The target is probable methyltransferase-like protein 24 from Haliotis, and the chain shown may be only one domain of it: MEFSCKKIVAMGNWHVCMDKPYAIKPPCLVYSFGINNDWSFDDAMGKLGCEVHSFDPSIGKQDFNRSKNIHFHNLGIGDTDNDNFMARKDVYVHNRQIWKMRRVESIKKLLGHANKTIDVLKIDVETSEWPSAKDLVASGVLSSVRQLLIEWHLFLDYPKTDKYVGLYKTYISLKNQGFSIFRVDFHHNFVHKNNVLLQADVDYVNTAYKGK
The binder is a nanobody, and this is the first parent sequence: DVQLVESGGGSVQAGGSLRLSCAASGKTNLISAMGWFRQAPGKEREGVAAGSRHSDSTYYADSVKGRFTVSLDNAENTVYLQMNSLKPEDTALYYCAAGYRWRRGYPVEGRYNYWGQGTQVTVSS

Here is the predicted structure of the unmutated complex.
Amino acid sequence: MEFSCKKIVAMGNWHVCMDKPYAIKPPCLVYSFGINNDWSFDDAMGKLGCEVHSFDPSIGKQDFNRSKNIHFHNLGIGDTDNDNFMARKDVYVHNRQIWKMRRVESIKKLLGHANKTIDVLKIDVETSEWPSAKDLVASGVLSSVRQLLIEWHLFLDYPKTDKYVGLYKTYISLKNQGFSIFRVDFHHNFVHKNNVLLQADVDYVNTAYKGK
Amino acid sequence: DVQLVESGGGSVQAGGSLRLSCAASGKTNLISAMGWFRQAPGKEREGVAAGSRHSDSTYYADSVKGRFTVSLDNAENTVYLQMNSLKPEDTALYYCAAGYRWRRGYPVEGRYNYWGQGTQVTVSS
Repeated sequence: MEFSCKKIVAMGNWHVCMDKPYAIKPPCLVYSFGINNDWSFDDAMGKLGCEVHSFDPSIGKQDFNRSKNIHFHNLGIGDTDNDNFMARKDVYVHNRQIWKMRRVESIKKLLGHANKTIDVLKIDVETSEWPSAKDLVASGVLSSVRQLLIEWHLFLDYPKTDKYVGLYKTYISLKNQGFSIFRVDFHHNFVHKNNVLLQADVDYVNTAYKGK
Repeated sequence: DVQLVESGGGSVQAGGSLRLSCAASGKTNLISAMGWFRQAPGKEREGVAAGSRHSDSTYYADSVKGRFTVSLDNAENTVYLQMNSLKPEDTALYYCAAGYRWRRGYPVEGRYNYWGQGTQVTVSS
């Protein structure tokens, strides 16, 4: 671990660091990407008192308010704004879909959050995390993010191996911006008919964050 | 760390019932999934049933669906497996397992971080 968090707290199906100065307290803003009908993280953060924005283009739902402070958006995360993204087939998306994809910077503007801290950014999006993380680094949005919870995926057929140096540079760029790993959970032998090379939860605190 | 202790195994005639219990101790507040696997002699360990600690979401292997019921008692950090209409094919060592994340679908061994020692279930003709 790059950071030894003493108080790791389960927020539904995910985990956050509650050590000072990383503890999450209201008022707090959460962006949660990848729901797949498991609302436990979003509900836990909402119960804590955070404003929660939940994003998933794959579940066939239009925008709605799940509760007073939990808002669902039919949008995916990506490295470009694209209304006509052709979704990759995988174990969860077995038929062709067209998704609206947005950069996080664009989502912040859309929601009136351009100058707001994202207290927790959760990304579980089945390979779009790589281009999205690259965009997060390049855009500077990460300077306003306090904790990053991300599941990294590599499949045998995607991303292509000639992209791997770029993926490694993206992964390392998080450390260079002050994101220290406080929790890792590797998912072993997940590959039964799924062609998975890597599936791991990696959770970070932003040690370079200068506010709040 | 999480420790898991199974109980409730034993021998029973075909058509009978057994109820397995698994008590979790330690850092159980980090666990989101609990479930049951089994291993018959000479076979690979297979998923049987599992449930979410955060919702009513559960999964059952096709071979036990309608006969077995998994339930979780979060206040007691305990998962149960009610096994009805038992068959000789259900004879196996039954393991309790716990994981940091719940995922819908067949319980995959690699998604579970903690394991009990197992409790034997034997079903005779």

Residues are numbered sequentially along each chain as shown, not by an antibody scheme. Both the structures and the effects on binding described here come from a structure prediction model and its scoring of the interface; none were measured.

The modelled site on the target combines several kinds of surface. One part is a strand and loop running through Ile8, Ala10, Gly12, Asn13, Trp14 and His15. Beside it lies a group of acidic residues, Asp124, Glu151, Asp185 and Asp201. A further stretch, His187, His188 and Phe190, offers rings to pack against.

The nanobody meets this site with all three of its variable loops. In CDR1, Leu30 packs against the target's Ile8 and His15 and its backbone hydrogen-bonds to His15, while the side chain of Ser32 hydrogen-bonds to the backbone of Gly12. In CDR2, His54 also bonds to the Gly12 backbone and packs on Gly12 and Ser40. CDR3 does the rest. Its Arg101 reaches the acidic group, Arg103 pairs with Glu151 and meets His187, Tyr100 lies on Arg183 and Asp185, and the backbone of Trp102 bonds to Asn13. Further along the loop, Val108 and Arg111 pack on Phe190, the backbone of Gly110 bonds to that of His188, and Asn113 bonds to Asp185.

Each question below makes one substitution in the current parent sequence. A design that ranks better becomes the new parent; otherwise the parent stays.

What happens with valine in place of Arg101, in the middle of CDR3?
Result: the design underperforms its parent in silico by a wide margin, and the parent sequence stands. Arg101 packs on the target's Asn13, Trp14 and Asp201 and forms salt bridges with Asp124, Glu151 and Asp201. With valine, the model no longer settles on a placement it trusts, so no new contacts can be read. A likely reason is charge: valine has none to offer three acidic partners.

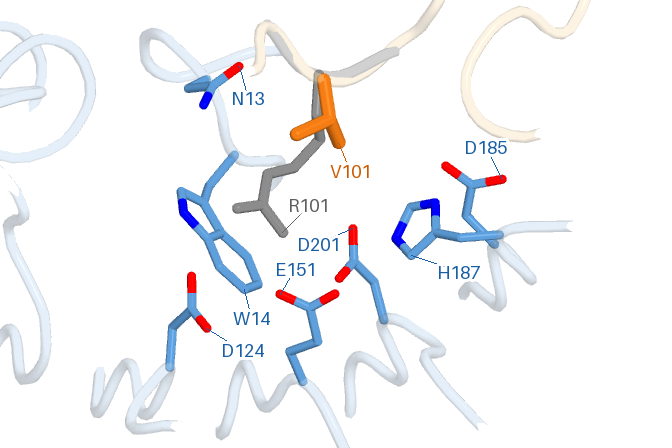
Valine in place of Arg101, laid onto the earlier design's pose, with target residues including Asn13, Trp14, Asp124, Glu151 and Asp201; the old side chain is gray, the new one orange and the target's residues blue. Only one of the repeated predictions is pictured each time, with dashes for its possible hydrogen bonds; a bond that most other predictions lack is treated as absent in the text.

Does leucine in place of Asn29, in CDR1, suit the nearby Ile8 and Ala10 of the target?
Result: the design ranks worse, and the parent is kept. Asn29 makes only light contact with Ile8 and Ala10, and leucine has no lasting contact with the target at all. The binder also sits differently in the new model. Greasy neighbors might seem to invite a greasy side chain, but that match does not form here. Because the whole pose changes, the contacts cannot say why the ranking falls.

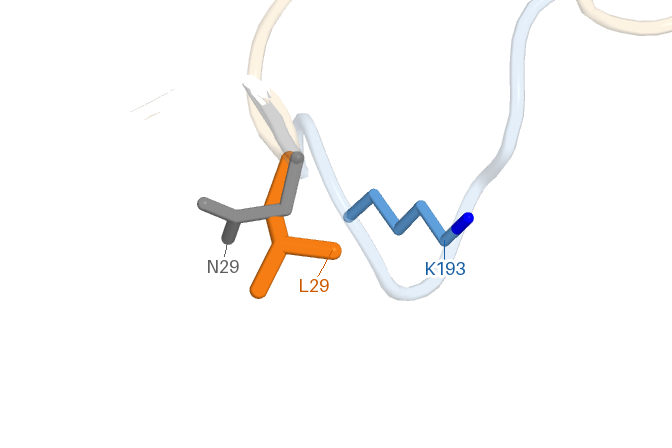
Leucine in place of Asn29, with the old binder laid onto the new pose and the target's Lys193 drawn.

Arg103, in CDR3, has a salt bridge with Glu151 and both bonds to and packs on His187. What does histidine do in its place?
Result: the modelled interface improves, and this design becomes the parent sequence. The contacts alone would not suggest it. His103 only grazes Glu151 and His187, and elsewhere Arg111 gives up its packing on Phe190. Histidine is smaller than arginine and usually carries less charge, but nothing in the listed contacts shows how that helps, so the predicted gain remains unexplained.

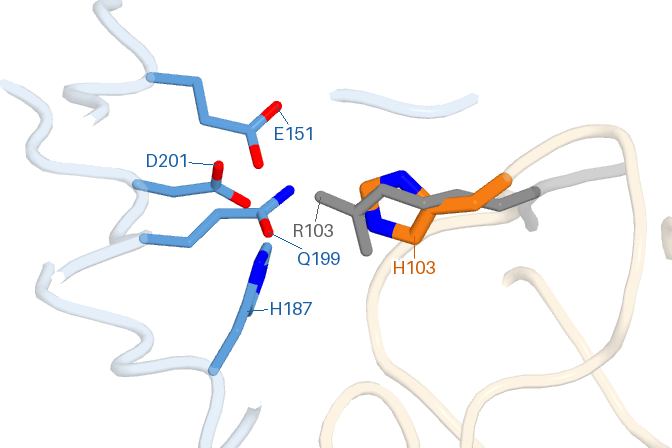
Histidine in place of Arg103, with the target's Glu151, His187, Gln199 and Asp201.

Gly99 sits near the start of CDR3 and has no steady contact with the target. Can alanine in its place matter?
Result: it does in the model; the design outperforms its parent and replaces it, so His103 and Ala99 are now both carried forward. Ala99 does not touch the target either, so any effect must be indirect. Nearby, His103 now hydrogen-bonds to Glu151, while Tyr100 stops packing on Asp185. The new bond may contribute to the predicted gain, though one contact won and one lost is not a full explanation.

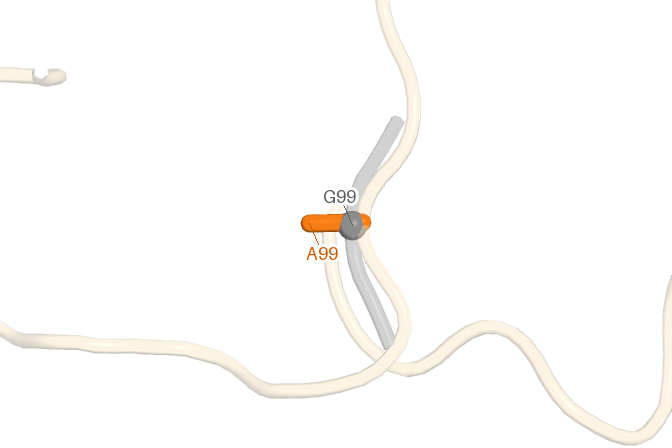
Alanine in place of Gly99, where no target residue is close enough to be drawn.

How does histidine fare in place of Arg111, toward the end of CDR3?
Result: it ranks worse than the parent sequence, which is retained. In the current parent, Arg111 packs on the target's His187 and hydrogen-bonds to Gln199. His111 keeps the packing but not the bond. The shorter side chain probably cannot serve both neighbors, although this comparison alone does not show how much the lost bond matters.

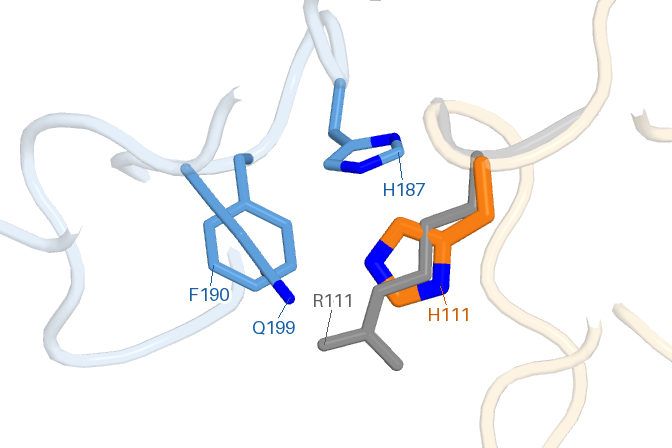
Histidine in place of Arg111, with the target's His187, Phe190 and Gln199.

Leu30, in CDR1, lies against Ile8 and His15. Is phenylalanine, also hydrophobic but larger, a fair exchange?
Result: no; there is a large predicted loss, and the parent does not change. Leu30 packs on both target residues, and its backbone hydrogen-bonds to His15. For Phe30 the model gives no placement firm enough to interpret. Since the hydrophobic character is kept, the added bulk of the ring is a plausible cause.

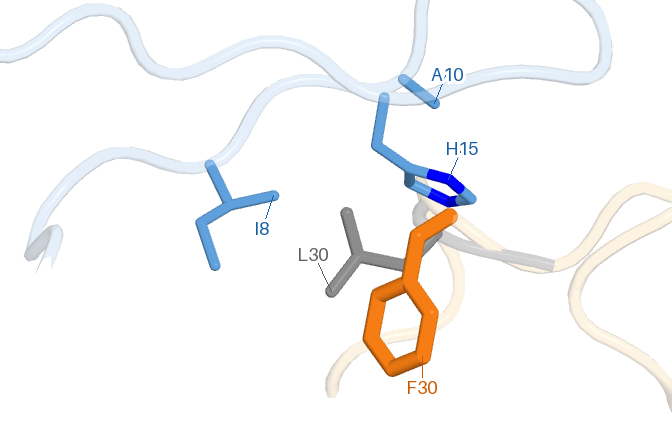
Phenylalanine in place of Leu30, laid onto the earlier design's pose, with the target's Ile8, Ala10 and His15.

What if position 101 has no side chain, with glycine in place of Arg101?
Result: the modelled interface deteriorates severely, and the parent sequence holds. In this parent, Arg101 keeps its salt bridges with Asp124, Glu151 and Asp201 and its packing on Asn13, Trp14 and Asp201, and its side chain also bonds to the Asn13 backbone. Glycine can supply none of these side-chain contacts, and the model finds no dependable pose. The loss of both charge and reach fits the result.

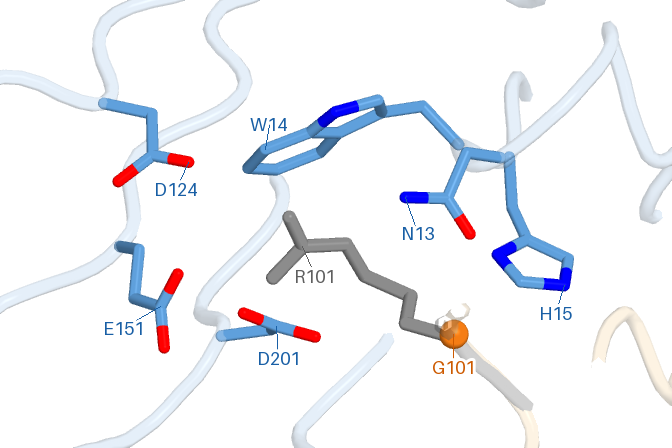
Glycine in place of Arg101, laid onto the earlier design's pose, with target residues including Asn13, Trp14, Asp124, Glu151 and Asp201.

Would threonine, small and polar, serve in place of Arg111?
Result: the design ranks far below its parent, which is kept. Thr111 still packs on the target's His187, but the hydrogen bond from Arg111 to Gln199 is gone. Threonine is much smaller and uncharged, so it probably fills less of this area. The listed contacts change only modestly, however, and do not account for so large a drop.

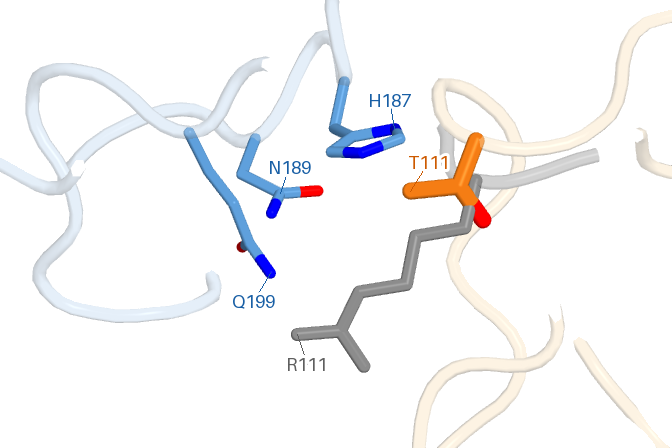
Threonine in place of Arg111, with the target's His187, Asn189 and Gln199.

Tyrosine in place of Leu30 brings a ring and a hydroxyl group. Does the target's Ile8 and His15 surface accept it?
Result: this design, too, underperforms in silico by a large margin, leaving the parent sequence as it was. The packing of Leu30 on Ile8 and His15, and its backbone bond to His15, cannot be traced in the variant because its pose is not reliable. Tyrosine is both bulkier and more polar than leucine, and either property could work against it here.

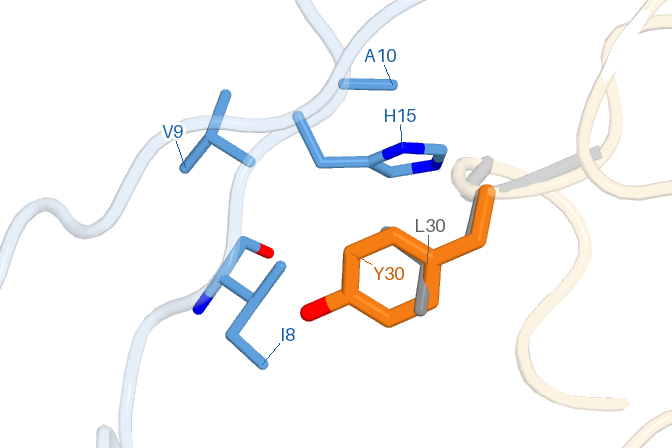
Tyrosine in place of Leu30, laid onto the earlier design's pose, with the target's Ile8, Val9, Ala10 and His15.

Leucine in place of Arg101 keeps a sizeable side chain but drops the charge. Is size enough?
Result: it is not; a large predicted loss follows, and the parent stays. Arg101 combines packing on Asn13, Trp14 and Asp201 with salt bridges to Asp124, Glu151 and Asp201, plus a bond to the backbone of Asn13. Leucine could in principle pack, but it cannot pair with acids, and the model offers no pose to rely on. The missing positive charge is the likeliest reason.

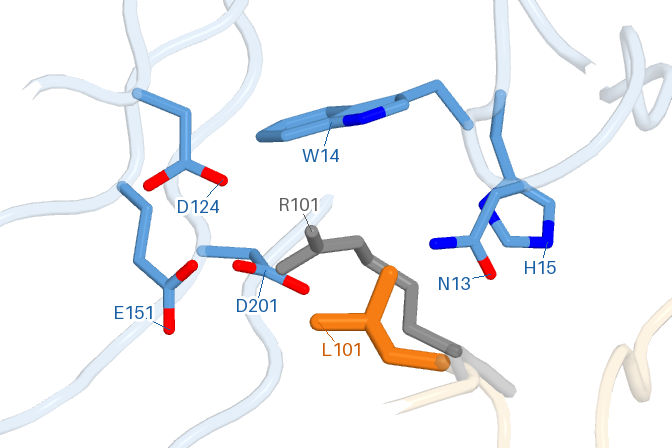
Leucine in place of Arg101, laid onto the earlier design's pose, with target residues including Asn13, Trp14, Asp124, Glu151 and Asp201.

Glu109, late in CDR3, has no steady contact with the target. Does reversing its charge, with arginine in its place, change anything?
Result: the design ranks level with its parent, so the parent sequence is kept. Arg109 finds no steady partner on the target either. With neither side chain engaged, it makes sense that the swap from negative to positive has little predicted effect.

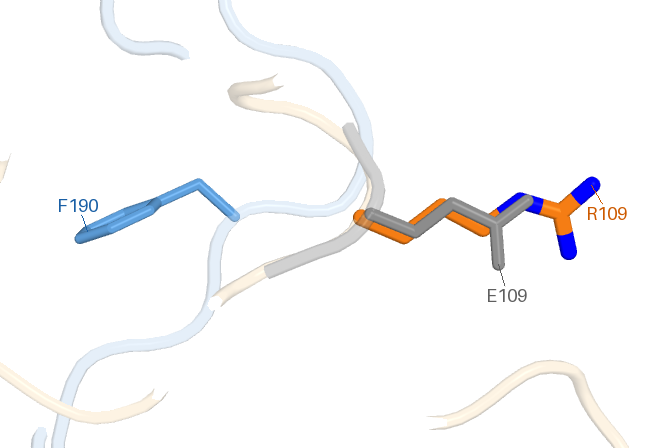
Arginine in place of Glu109, with the target's Phe190.

Now arginine goes in place of His103, restoring the original residue while Ala99 remains. Does the design tolerate it?
Result: the modelled interface deteriorates sharply, and His103 stays in the parent. His103 hydrogen-bonds to the target's Glu151 and packs on His187. Arginine could pair with Glu151 through its charge, yet the model does not place this variant with confidence. The contacts do not explain why, but histidine is again the residue the prediction prefers here.

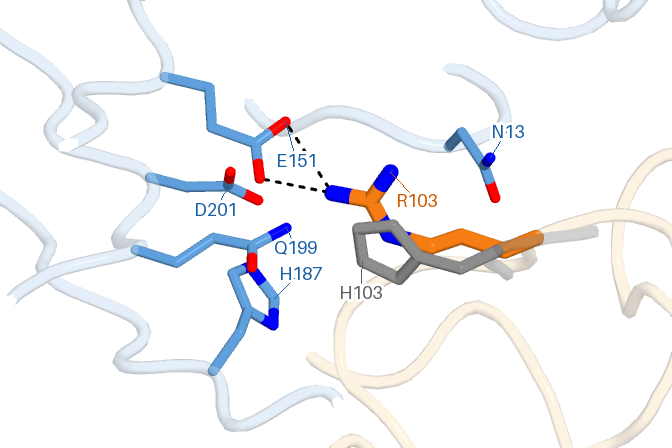
Arginine in place of His103, with the target's Asn13, Glu151, His187, Gln199 and Asp201.

Arg104, next along CDR3, lies near the target's Asn36, Asn37 and Tyr92. What does threonine do in its place?
Result: it ranks worse, and the parent sequence is unchanged. Arg104 makes only slight contact with those three residues, and Thr104 keeps just a slight contact with Asn36. The shorter side chain probably reaches less of the loop, so even a loosely held arginine may be of some use at this edge.

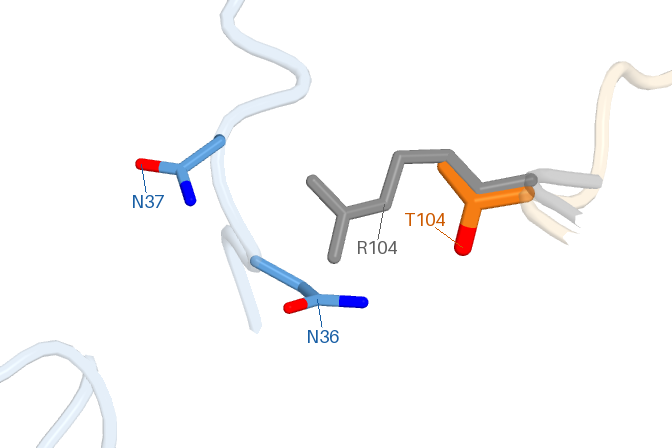
Threonine in place of Arg104, with the target's Asn36 and Asn37.

Can position 111 do without polarity altogether, with leucine in place of Arg111?
Result: the design performs on a par with its parent, which is therefore retained. Leu111 loses the hydrogen bond to Gln199 but packs on Asn189 as well as His187. The extra packing may offset the lost bond, which would mean that this position can be filled in more than one way.

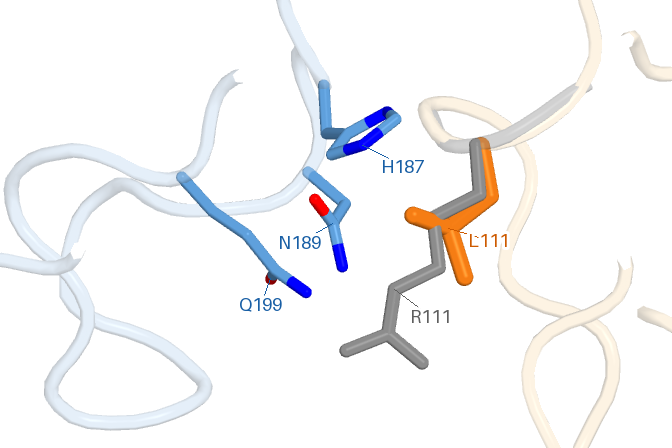
Leucine in place of Arg111, with the target's His187, Asn189 and Gln199.

Aspartate in place of Glu109 keeps the negative charge on a shorter side chain. Is there a difference?
Result: no clear one; the two rank about equally, and the parent sequence remains. Glu109 has no steady contact, whereas Asp109 hydrogen-bonds to the target's Asn189. That bond brings no visible predicted gain, a reminder that an added contact need not improve a ranking.

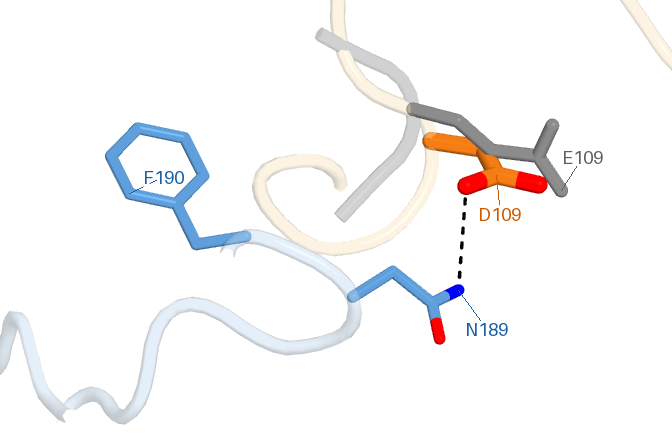
Aspartate in place of Glu109, with the target's Asn189 and Phe190.

Lysine in place of Arg111 preserves the positive charge. Is that sufficient?
Result: the design falls behind its parent in silico, and Arg111 is kept. Lys111 still packs on His187 but lacks the bond to Gln199, and elsewhere His103 loses its hydrogen bond to Glu151. Positive charge by itself therefore seems not to be what this position needs; the two lost bonds may both weigh on the prediction.

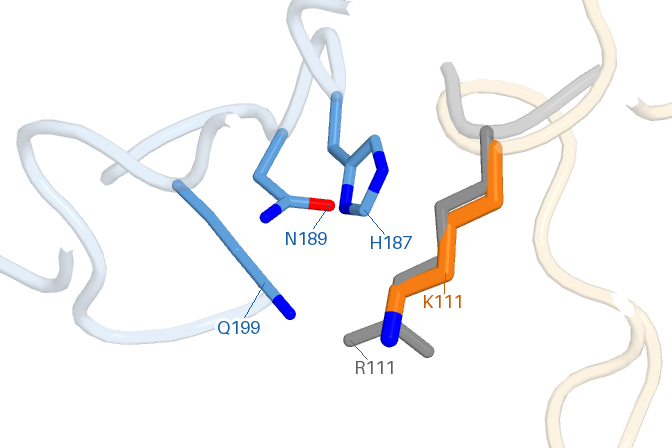
Lysine in place of Arg111, with the target's His187, Asn189 and Gln199.

With Phe190 of the target nearby, could phenylalanine in place of Glu109 add useful packing?
Result: a large predicted loss, and the parent sequence stays. The packing on Phe190 does form, and Tyr100 regains its contact with Asp185. Against that, His54 no longer packs on Asn13, and His103 loses its bond to Glu151. The bulky ring may gain its own contact at the expense of others.

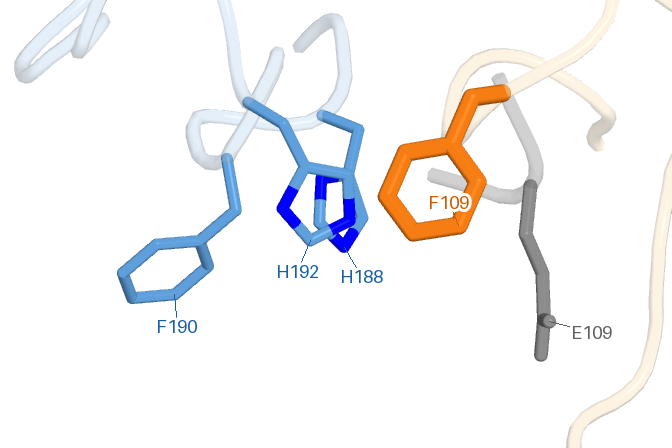
Phenylalanine in place of Glu109, with the target's His188, Phe190 and His192.

Is a smaller, more polar residue acceptable in CDR1, with threonine in place of Leu30?
Result: the design ranks far worse, and the parent sequence holds. Leu30 provides packing on Ile8 and His15 along with its backbone bond to His15, and the model gives Thr30 no pose that can be trusted. Threonine is smaller and less hydrophobic, so it probably covers this greasy patch less well.

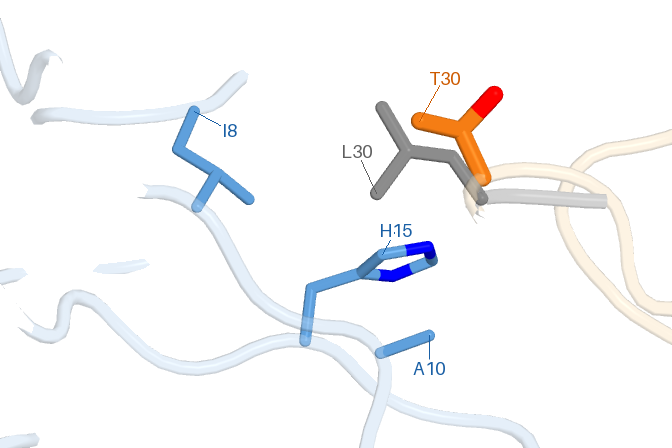
Threonine in place of Leu30, laid onto the earlier design's pose, with the target's Ile8, Ala10 and His15.

The best design overall carries two substitutions, histidine in place of Arg103 and alanine in place of Gly99, and ranks far better than the starting design in the predictions: DVQLVESGGGSVQAGGSLRLSCAASGKTNLISAMGWFRQAPGKEREGVAAGSRHSDSTYYADSVKGRFTVSLDNAENTVYLQMNSLKPEDTALYYCAAAYRWHRGYPVEGRYNYWGQGTQVTVSS

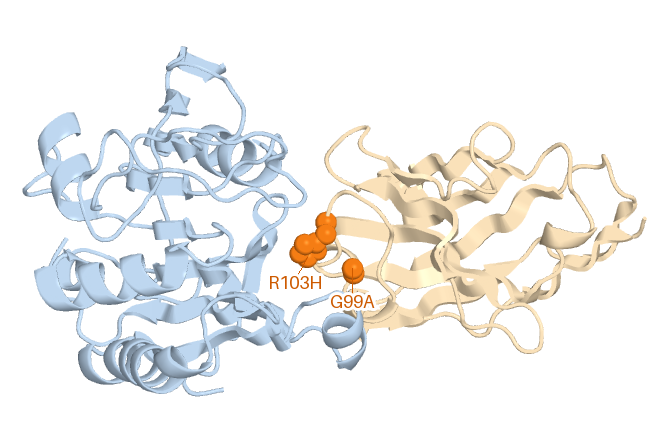
The whole final complex, with the target in pale blue, the binder in pale orange and the side chains that differ from the start as orange spheres.

What, then, do the predictions favor against this target? Above all, an arginine at position 101, facing Asp124, Glu151 and Asp201. Valine, leucine and glycine all fail badly there, which points to positive charge with enough reach. Position 30 favors leucine against Ile8 and His15: the larger rings of phenylalanine and tyrosine and the smaller, polar threonine all bring large predicted losses.

At position 103, histidine is preferred to arginine in both comparisons, although the contacts do not show why. Alanine is favored over glycine at position 99, but it was tried only alongside His103, and its effect is indirect.

Position 111 accepts arginine or leucine about equally, while histidine, lysine and especially threonine rank lower. Packing on His187 is common to all five, so it is not enough by itself. Position 109 tolerates glutamate, aspartate or arginine, but a bulky phenylalanine is best avoided. Arg104 and Asn29 touch the target only lightly, yet the one replacement tried at each, threonine and leucine respectively, ranks worse.

Ser32, His54, Trp102, Gly110 and Asn113 also hold hydrogen bonds in the final model. None of them was varied, so keeping them is a cautious choice rather than a tested lesson.